# A minibinder for a putative Fe2+/Zn2+ uptake regulation protein

The surface this binder covers includes an acidic helix, a neighbouring helix bearing arginines and a tyrosine, a histidine-containing loop and a cluster of cysteines. It belongs to a putative Fe2+/Zn2+ uptake regulation protein from Microthrixaceae.

Target sequence: MSRDRLDELLDDLRRRGGRVTSARRLVLAQLADDPKAHISAEELAERLQGDHPELHLATVYRTLRTLSDLGLVQHVHLGHGPAVYHLAEHHHGHVQCSECGRVFGLDHGVVDRLRNDLLIAHGFEIDDLHFALTGRCEACRSAKQDR

Starting binder, 71 residues: SPEEIVRELAEALVREARRRGLSLEELYDLLSELVRIADRAGAPDEALNVAARYAMAVYRAIRERRRRRRR

Here is the predicted structure of the unmutated complex.
Amino acid sequence: MSRDRLDELLDDLRRRGGRVTSARRLVLAQLADDPKAHISAEELAERLQGDHPELHLATVYRTLRTLSDLGLVQHVHLGHGPAVYHLAEHHHGHVQCSECGRVFGLDHGVVDRLRNDLLIAHGFEIDDLHFALTGRCEACRSAKQDR
Amino acid sequence: SPEEIVRELAEALVREARRRGLSLEELYDLLSELVRIADRAGAPDEALNVAARYAMAVYRAIRERRRRRRR
């Protein structure tokens, strides 16, 4: 149950100067239900419209923009194609399966080692982490074992 | 009307993408940019929804192609 998490997010929204609207509550609730979720605006809209068919696409886009402007949500660009959104406290590096499109966040330890290695080896300090790599997830790799 | 303007821009982006042989992902980027521009310009919801429906259609095409590749 993510009720406590949702309540914390709504308090944070108010603290940042945002008003709690029905749409903002619904979007934050969806993201709080799976805190590691990385979901496109379109998939989020489809999920919410299942229970709330009156919710327009425009409302979802504006809500994600507002939550992102307030710093509650972030998005990740994965080359060309749909960006995915996640709660801001979940960072930093991401990988995307080029076959199924699913996005996974990288463990902080993995990201920290990469950061340190780039700094040491190349003098390159990466930012507060919106990079993404492409590859093949375990499910898609396993599905190919009988090729 | 803002709806007509956005529709004309979206249609032009689709035609240009086909003419240039752009991928579905590249077309999605153009349409997503149209949605973002319309939103920042303060377009009414009706106009924003026009652009969003084009982006959604391309998103679904991308998702369907990806599902076929896994099978």

All structures and binding outcomes here are computed, not measured. Each variant is built on, and compared with, the best design so far, called the parent sequence.

## Facing the charged helices

Problem: Explain whether the Y28→D, D45→P, Y59→R variant is predicted to gain or lose affinity.

Solution: It loses a great deal. In the parent sequence, both binder tyrosines pack against target E42 and P82, and binder D45 pairs with target R62. The variant has no reliable pose, though removing both rings and placing an acid beside E42 are plausible costs.

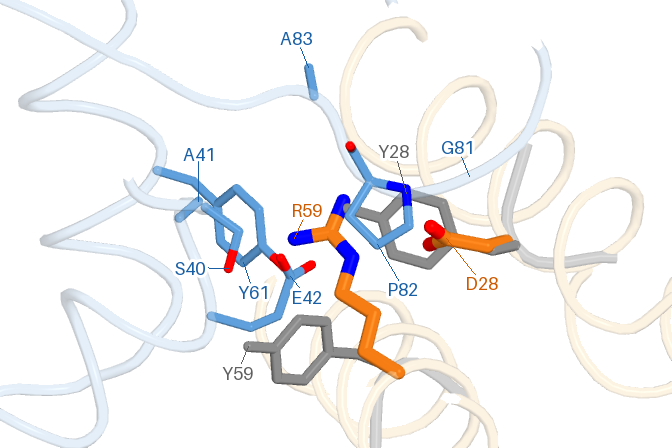
Y59→R and Y28→D, overlaid on the earlier pose near target S40, E42 and P82, with old side chains gray, new ones orange and target residues blue. Throughout, dashed lines are the polar contacts of just the one model drawn; the discussion ignores those that don't recur across predictions.

Problem: Is the D39→S, R53→A, R69→G variant predicted to be the better binder?

Solution: No, it is predicted far worse, and its placement is uncertain. Binder R53 and R69 only graze the target, whereas D39 forms salt bridges with target R62 and R65. Losing that charge is the likeliest cause.

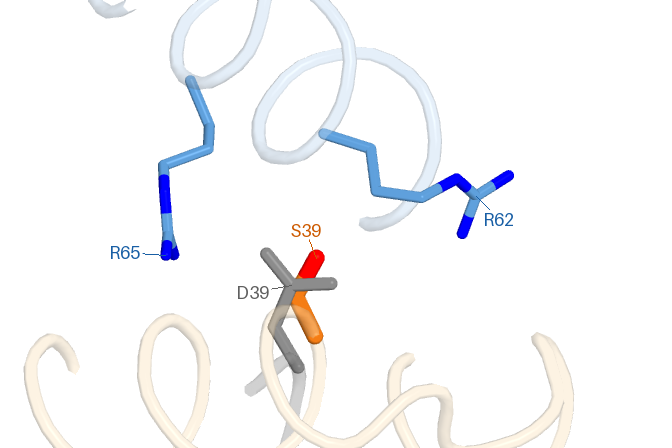
D39→S beside target R62 and R65.

Problem: How do V35→G, Y59→W and R63→K look for binding?

Solution: Poor; predicted binding deteriorates sharply, and no dependable pose emerges. Glycine removes the side chain resting on target Y61 and may loosen helix 2. Tryptophan could crowd target E42 and P82, while lysine may not reproduce arginine's pairing with target E46.

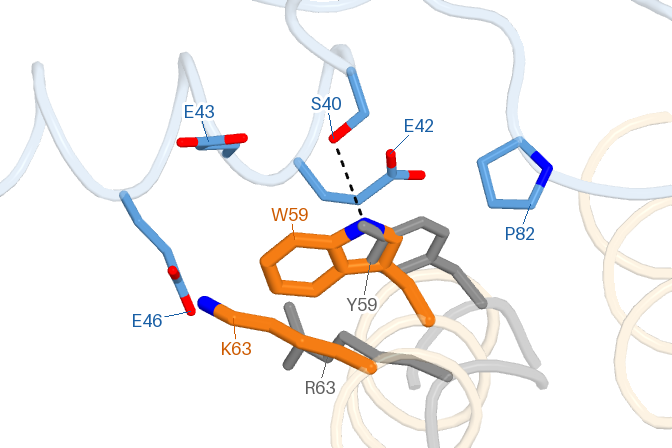
Y59→W and R63→K near target E42, E46 and P82.

Problem: Is it true, as a colleague thinks, that the Y28→H, A43→L, Y59→F variant binds more poorly in the model?

Solution: No, it is predicted to bind more strongly and becomes the parent sequence. Binder H28 keeps the hydrogen bond to target E42, and L43 keeps its backbone bond to target R62. F59 gives up the bond to target S40 but adds packing on target E43, while binder D29 gains a bond to target H77. No single change can claim the credit.

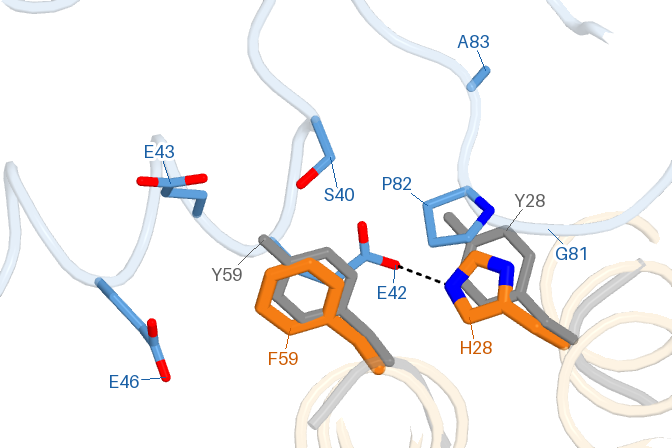
Y59→F and Y28→H near target S40, E42, E43 and P82.

## The histidine loop

Problem: How does the D29→E, N49→R, F59→H variant compare in predicted affinity?

Solution: It falls far short. Binder D29 hydrogen-bonds to target H77, H80 and the G81 backbone; the longer glutamate merely packs on G81. Binder R49 abandons the bonds to the target's L57 and A58 backbone, and H59 bonds to target E46 but leaves P82.

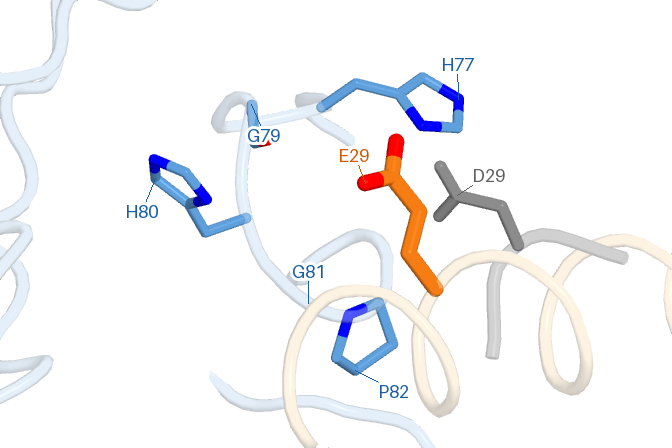
D29→E beside target H77, H80 and G81.

Problem: Explain whether the E25→L, D29→E, R40→Q variant gains or loses modelled affinity.

Solution: It loses heavily, although glutamine removes a positive charge near target R65. Binder L25 loses target H80 and the backbone bond to G81, and E29 retains a hydrogen bond only to target H77. This loop seems to suit the shorter aspartate.

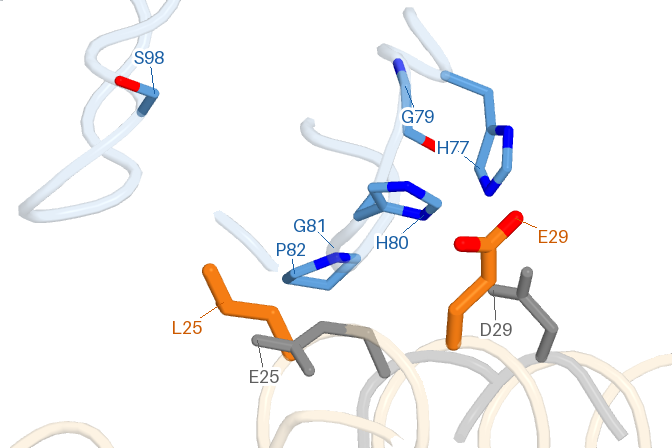
D29→E and E25→L against target H77, H80 and G81.

## Along binder helix 3

Problem: Is the A38→V, D45→N, A52→L variant predicted to be the better binder?

Solution: Yes, and all three changes carry forward. Binder L52 adds target A58 to alanine's contacts with L57 and Y61, plausibly filling a hydrophobic patch more fully. Binder N45 trades the salt bridge to target R62 for a hydrogen bond, while V38 still just brushes that arginine.

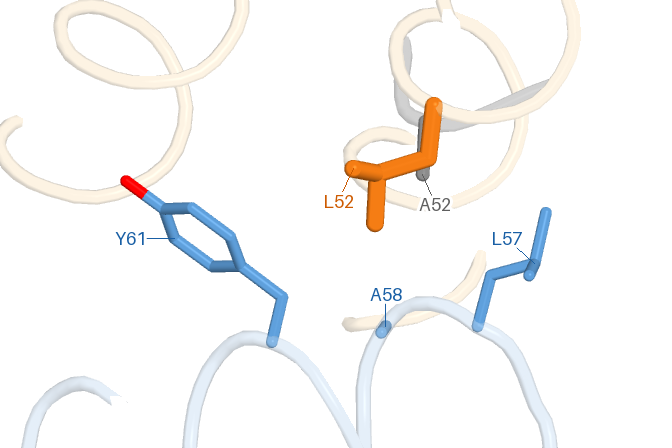
A52→L among target L57, A58 and Y61.

Problem: How do H28→D, F59→L and R69→A look for binding?

Solution: Poor; modelled binding drops steeply, and the binder shifts. Its D28 and A69 lose steady contact, including bonds to target E42 and the E99 backbone, while L59 moves to target H56. The rings at 28 and 59 may help hold the pose.

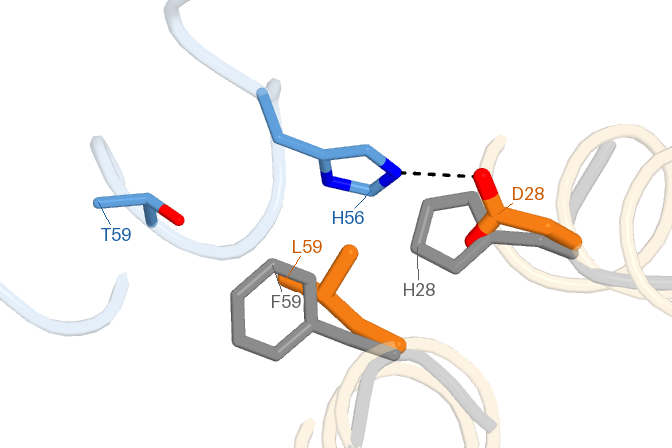
F59→L and H28→D near target H56 and T59, with the old binder overlaid on the new pose.

Problem: A colleague expects the A55→R, R71→Q variant to bind more poorly. Does the prediction agree?

Solution: No, predicted binding strengthens, giving a new parent sequence. Where alanine hardly reaches target E42, binder R55 forms a salt bridge. That probably matters more than binder Q71, which goes from no steady contact to skimming target R147.

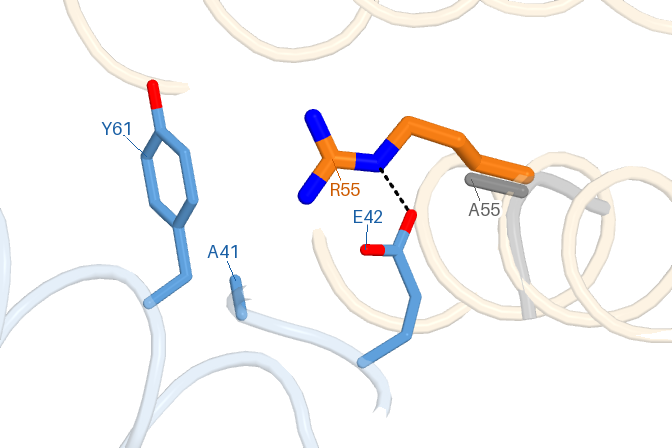
A55→R near target A41, E42 and Y61.

## Polar contacts across the interface

Problem: How does the E25→S, R69→S variant compare in predicted affinity?

Solution: It matches the parent sequence closely and is not kept. Binder S25 preserves packing on target H80 and the backbone bond to G81, which needs no long side chain. Binder 69 loses its backbone bond to target R147 without evident cost.

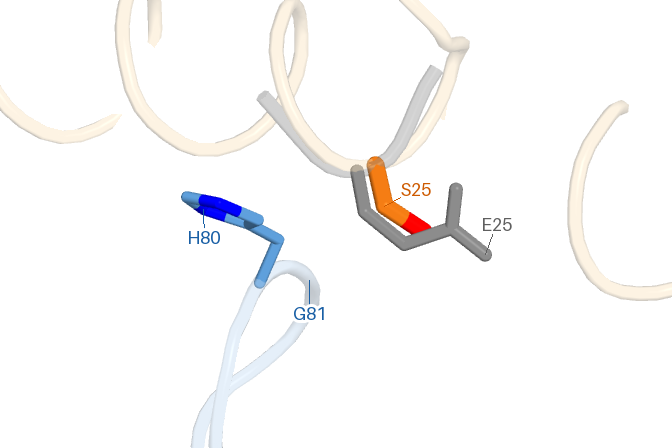
E25→S beside target H80 and G81.

Problem: Explain whether the D29→H, R63→E, Q71→R variant is expected to gain or lose affinity.

Solution: It loses affinity. Binder H29 packs on target H80 but forfeits aspartate's hydrogen bonds. Reversing the charge at binder 63 breaks a salt bridge with target E46, and R71 makes no lasting contact.

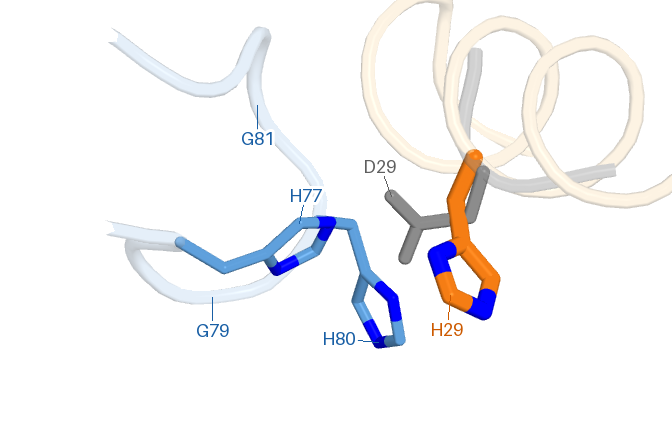
D29→H beside target H77, H80 and G81.

Problem: Is the R40→D, N49→A variant predicted to be the better binder?

Solution: No, it is comparable, so the parent sequence stays. Binder D40, previously an arginine with no steady contact, pairs with target R65. Binder A49 loses the hydrogen bonds to the target's L57 and A58 backbone. The effects may cancel, or both may be small.

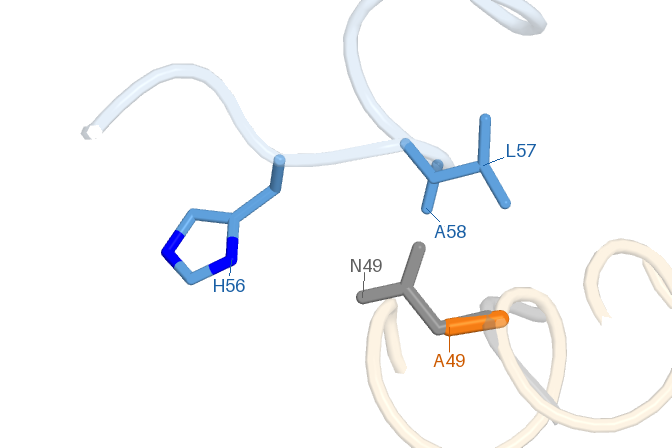
N49→A near target L57 and A58.

## Packing and charge on the target helices

Problem: How do V35→M, R53→I and M56→I look for binding?

Solution: Poor; predicted binding deteriorates greatly. Binder M35 still meets target Y61, I53 still grazes target L57, and I56 keeps target E42 while exchanging E46 for L57. Binder D29 loses target H77, but these modest differences hardly explain so large a drop.

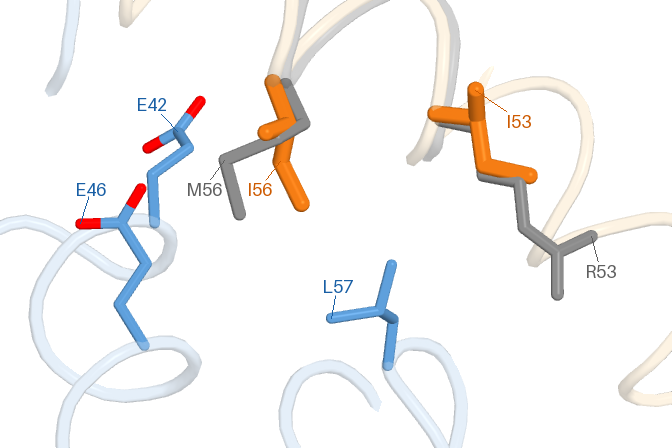
M56→I and R53→I near target E42, E46 and L57.

Problem: Is a colleague right that the E26→I, N49→A, R60→E variant should bind more poorly?

Solution: Yes, according to the model. Binder I26 still packs on target H80, and A49 again sheds its hydrogen bonds, a loss tolerated earlier alongside D40. Suspicion falls on binder E60, which turns a salt bridge with target E46 into a meeting of like charges.

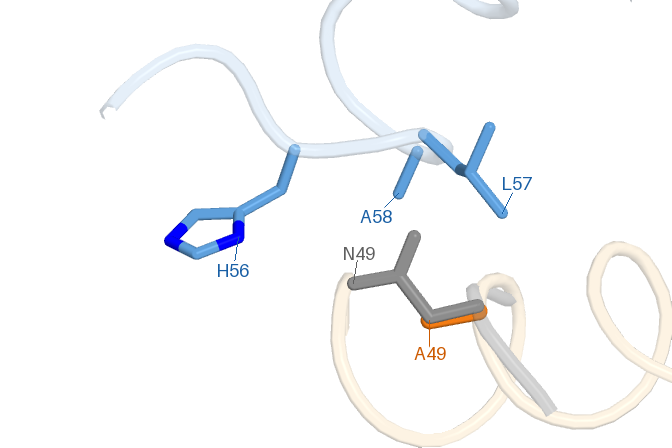
N49→A beside target H56, L57 and A58.

Problem: How does the E25→M, L52→I variant compare in predicted affinity?

Solution: It falls short. Binder M25 packs on the histidine loop but loses the backbone bond to target G81. Binder I52 touches the same residues as leucine, yet N49 loses its bond to target L57. Isoleucine's branching near the backbone may fit less well.

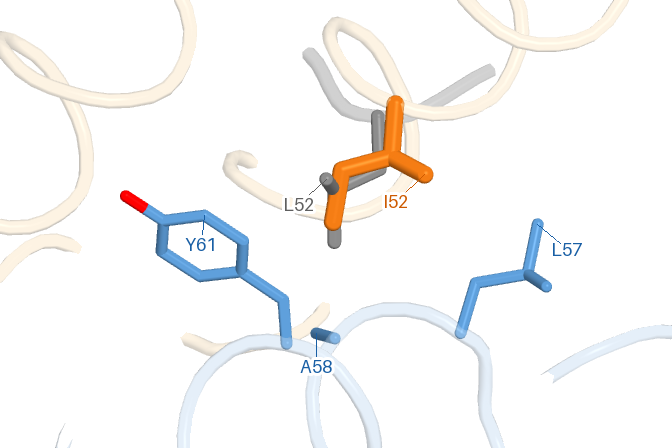
L52→I among target L57, A58 and Y61.

Problem: Explain whether the D39→Y, F59→D variant gains or loses computed affinity.

Solution: It loses substantially. Binder Y39 retains packing but cannot form salt bridges with target R62 and R65. Binder D59 bonds to target S40, but gives up E43 and P82 and sets a negative charge beside E42. Both changes plausibly hurt.

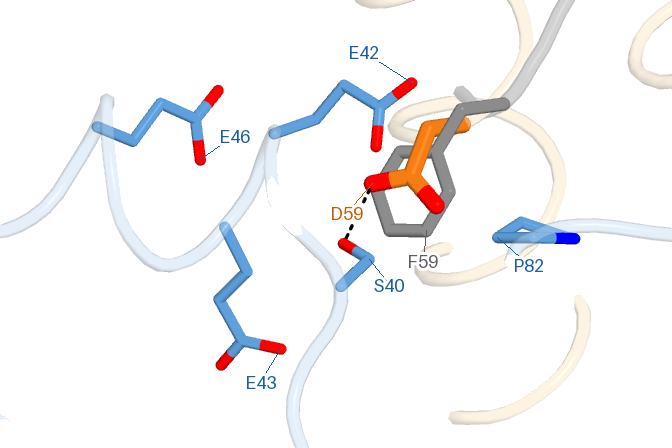
F59→D near target S40, E42 and P82.

## The binder's connecting loop and its flanking helices

Problem: Is the R36→L, L43→F variant predicted to be the better binder?

Solution: No, it is comparable and is set aside. Binder 36 only brushes target Y61 either way, and 43 bonds to target R62 through its backbone, which phenylalanine also supplies.

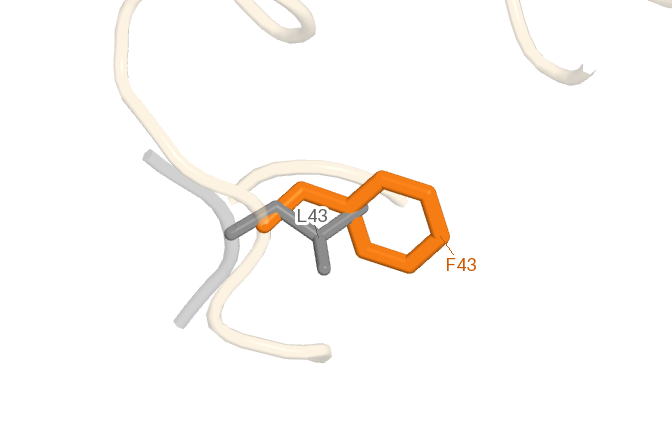
L43→F, with no target residue close enough to draw.

Problem: How do L43→E, F59→Y and R66→Y look for binding?

Solution: Unremarkable; predicted binding is essentially unchanged, and the parent sequence stands. Binder E43 keeps the backbone bond. Y59 loses target E43 but still covers E42 and P82, and Y66 packs on target E99, C100 and G101 as arginine does.

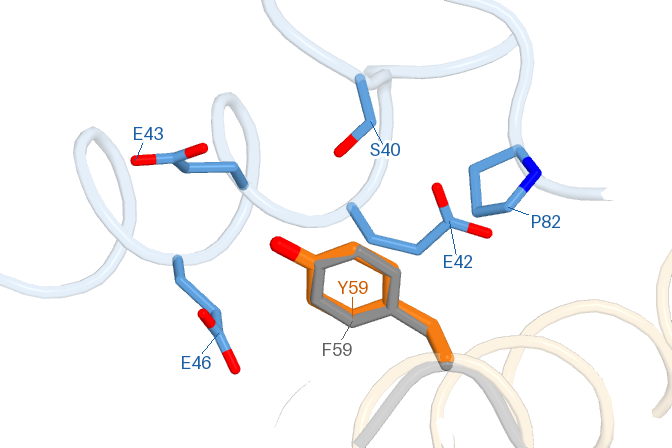
F59→Y near target E42, E43 and P82.

## What the target wants

The best design carries Y28→H, A38→V, A43→L, D45→N, A52→L, A55→R, Y59→F and R71→Q. It is predicted to bind far better than the start, with a confidently modelled interface.

Final sequence: SPEEIVRELAEALVREARRRGLSLEELHDLLSELVRIVDRAGLPNEALNVALRYRMAVFRAIRERRRRRRQ

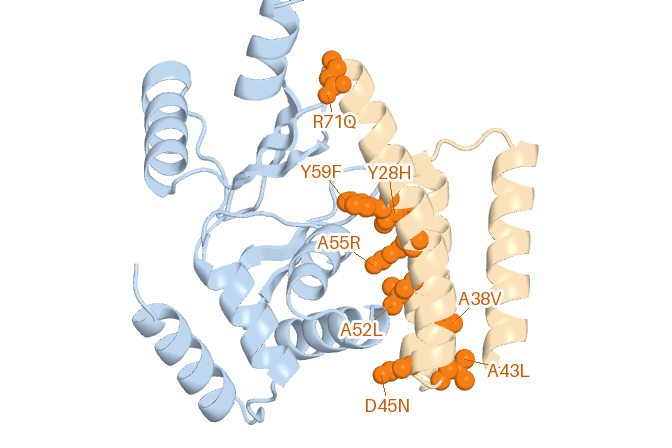
The final complex, with the target pale blue, the binder pale orange and side chains that differ from the start as orange spheres.

The predictions favor complementary charge: binder arginines at 55, 60 and 63 facing target E42 and E46, and aspartate at 39 facing target R62 and R65. They favor aspartate at binder 29 for the histidine loop, leucine at 52 over target L57, A58 and Y61, and histidine at 28 with phenylalanine or tyrosine at 59 around target E42 and P82. Binder 43 and 66 appear more tolerant.

They disfavor acids facing the acidic helix, replacing D29 or D39, and disturbing V35 or M56. Because changes arrive in groups, each single-position preference remains an inference.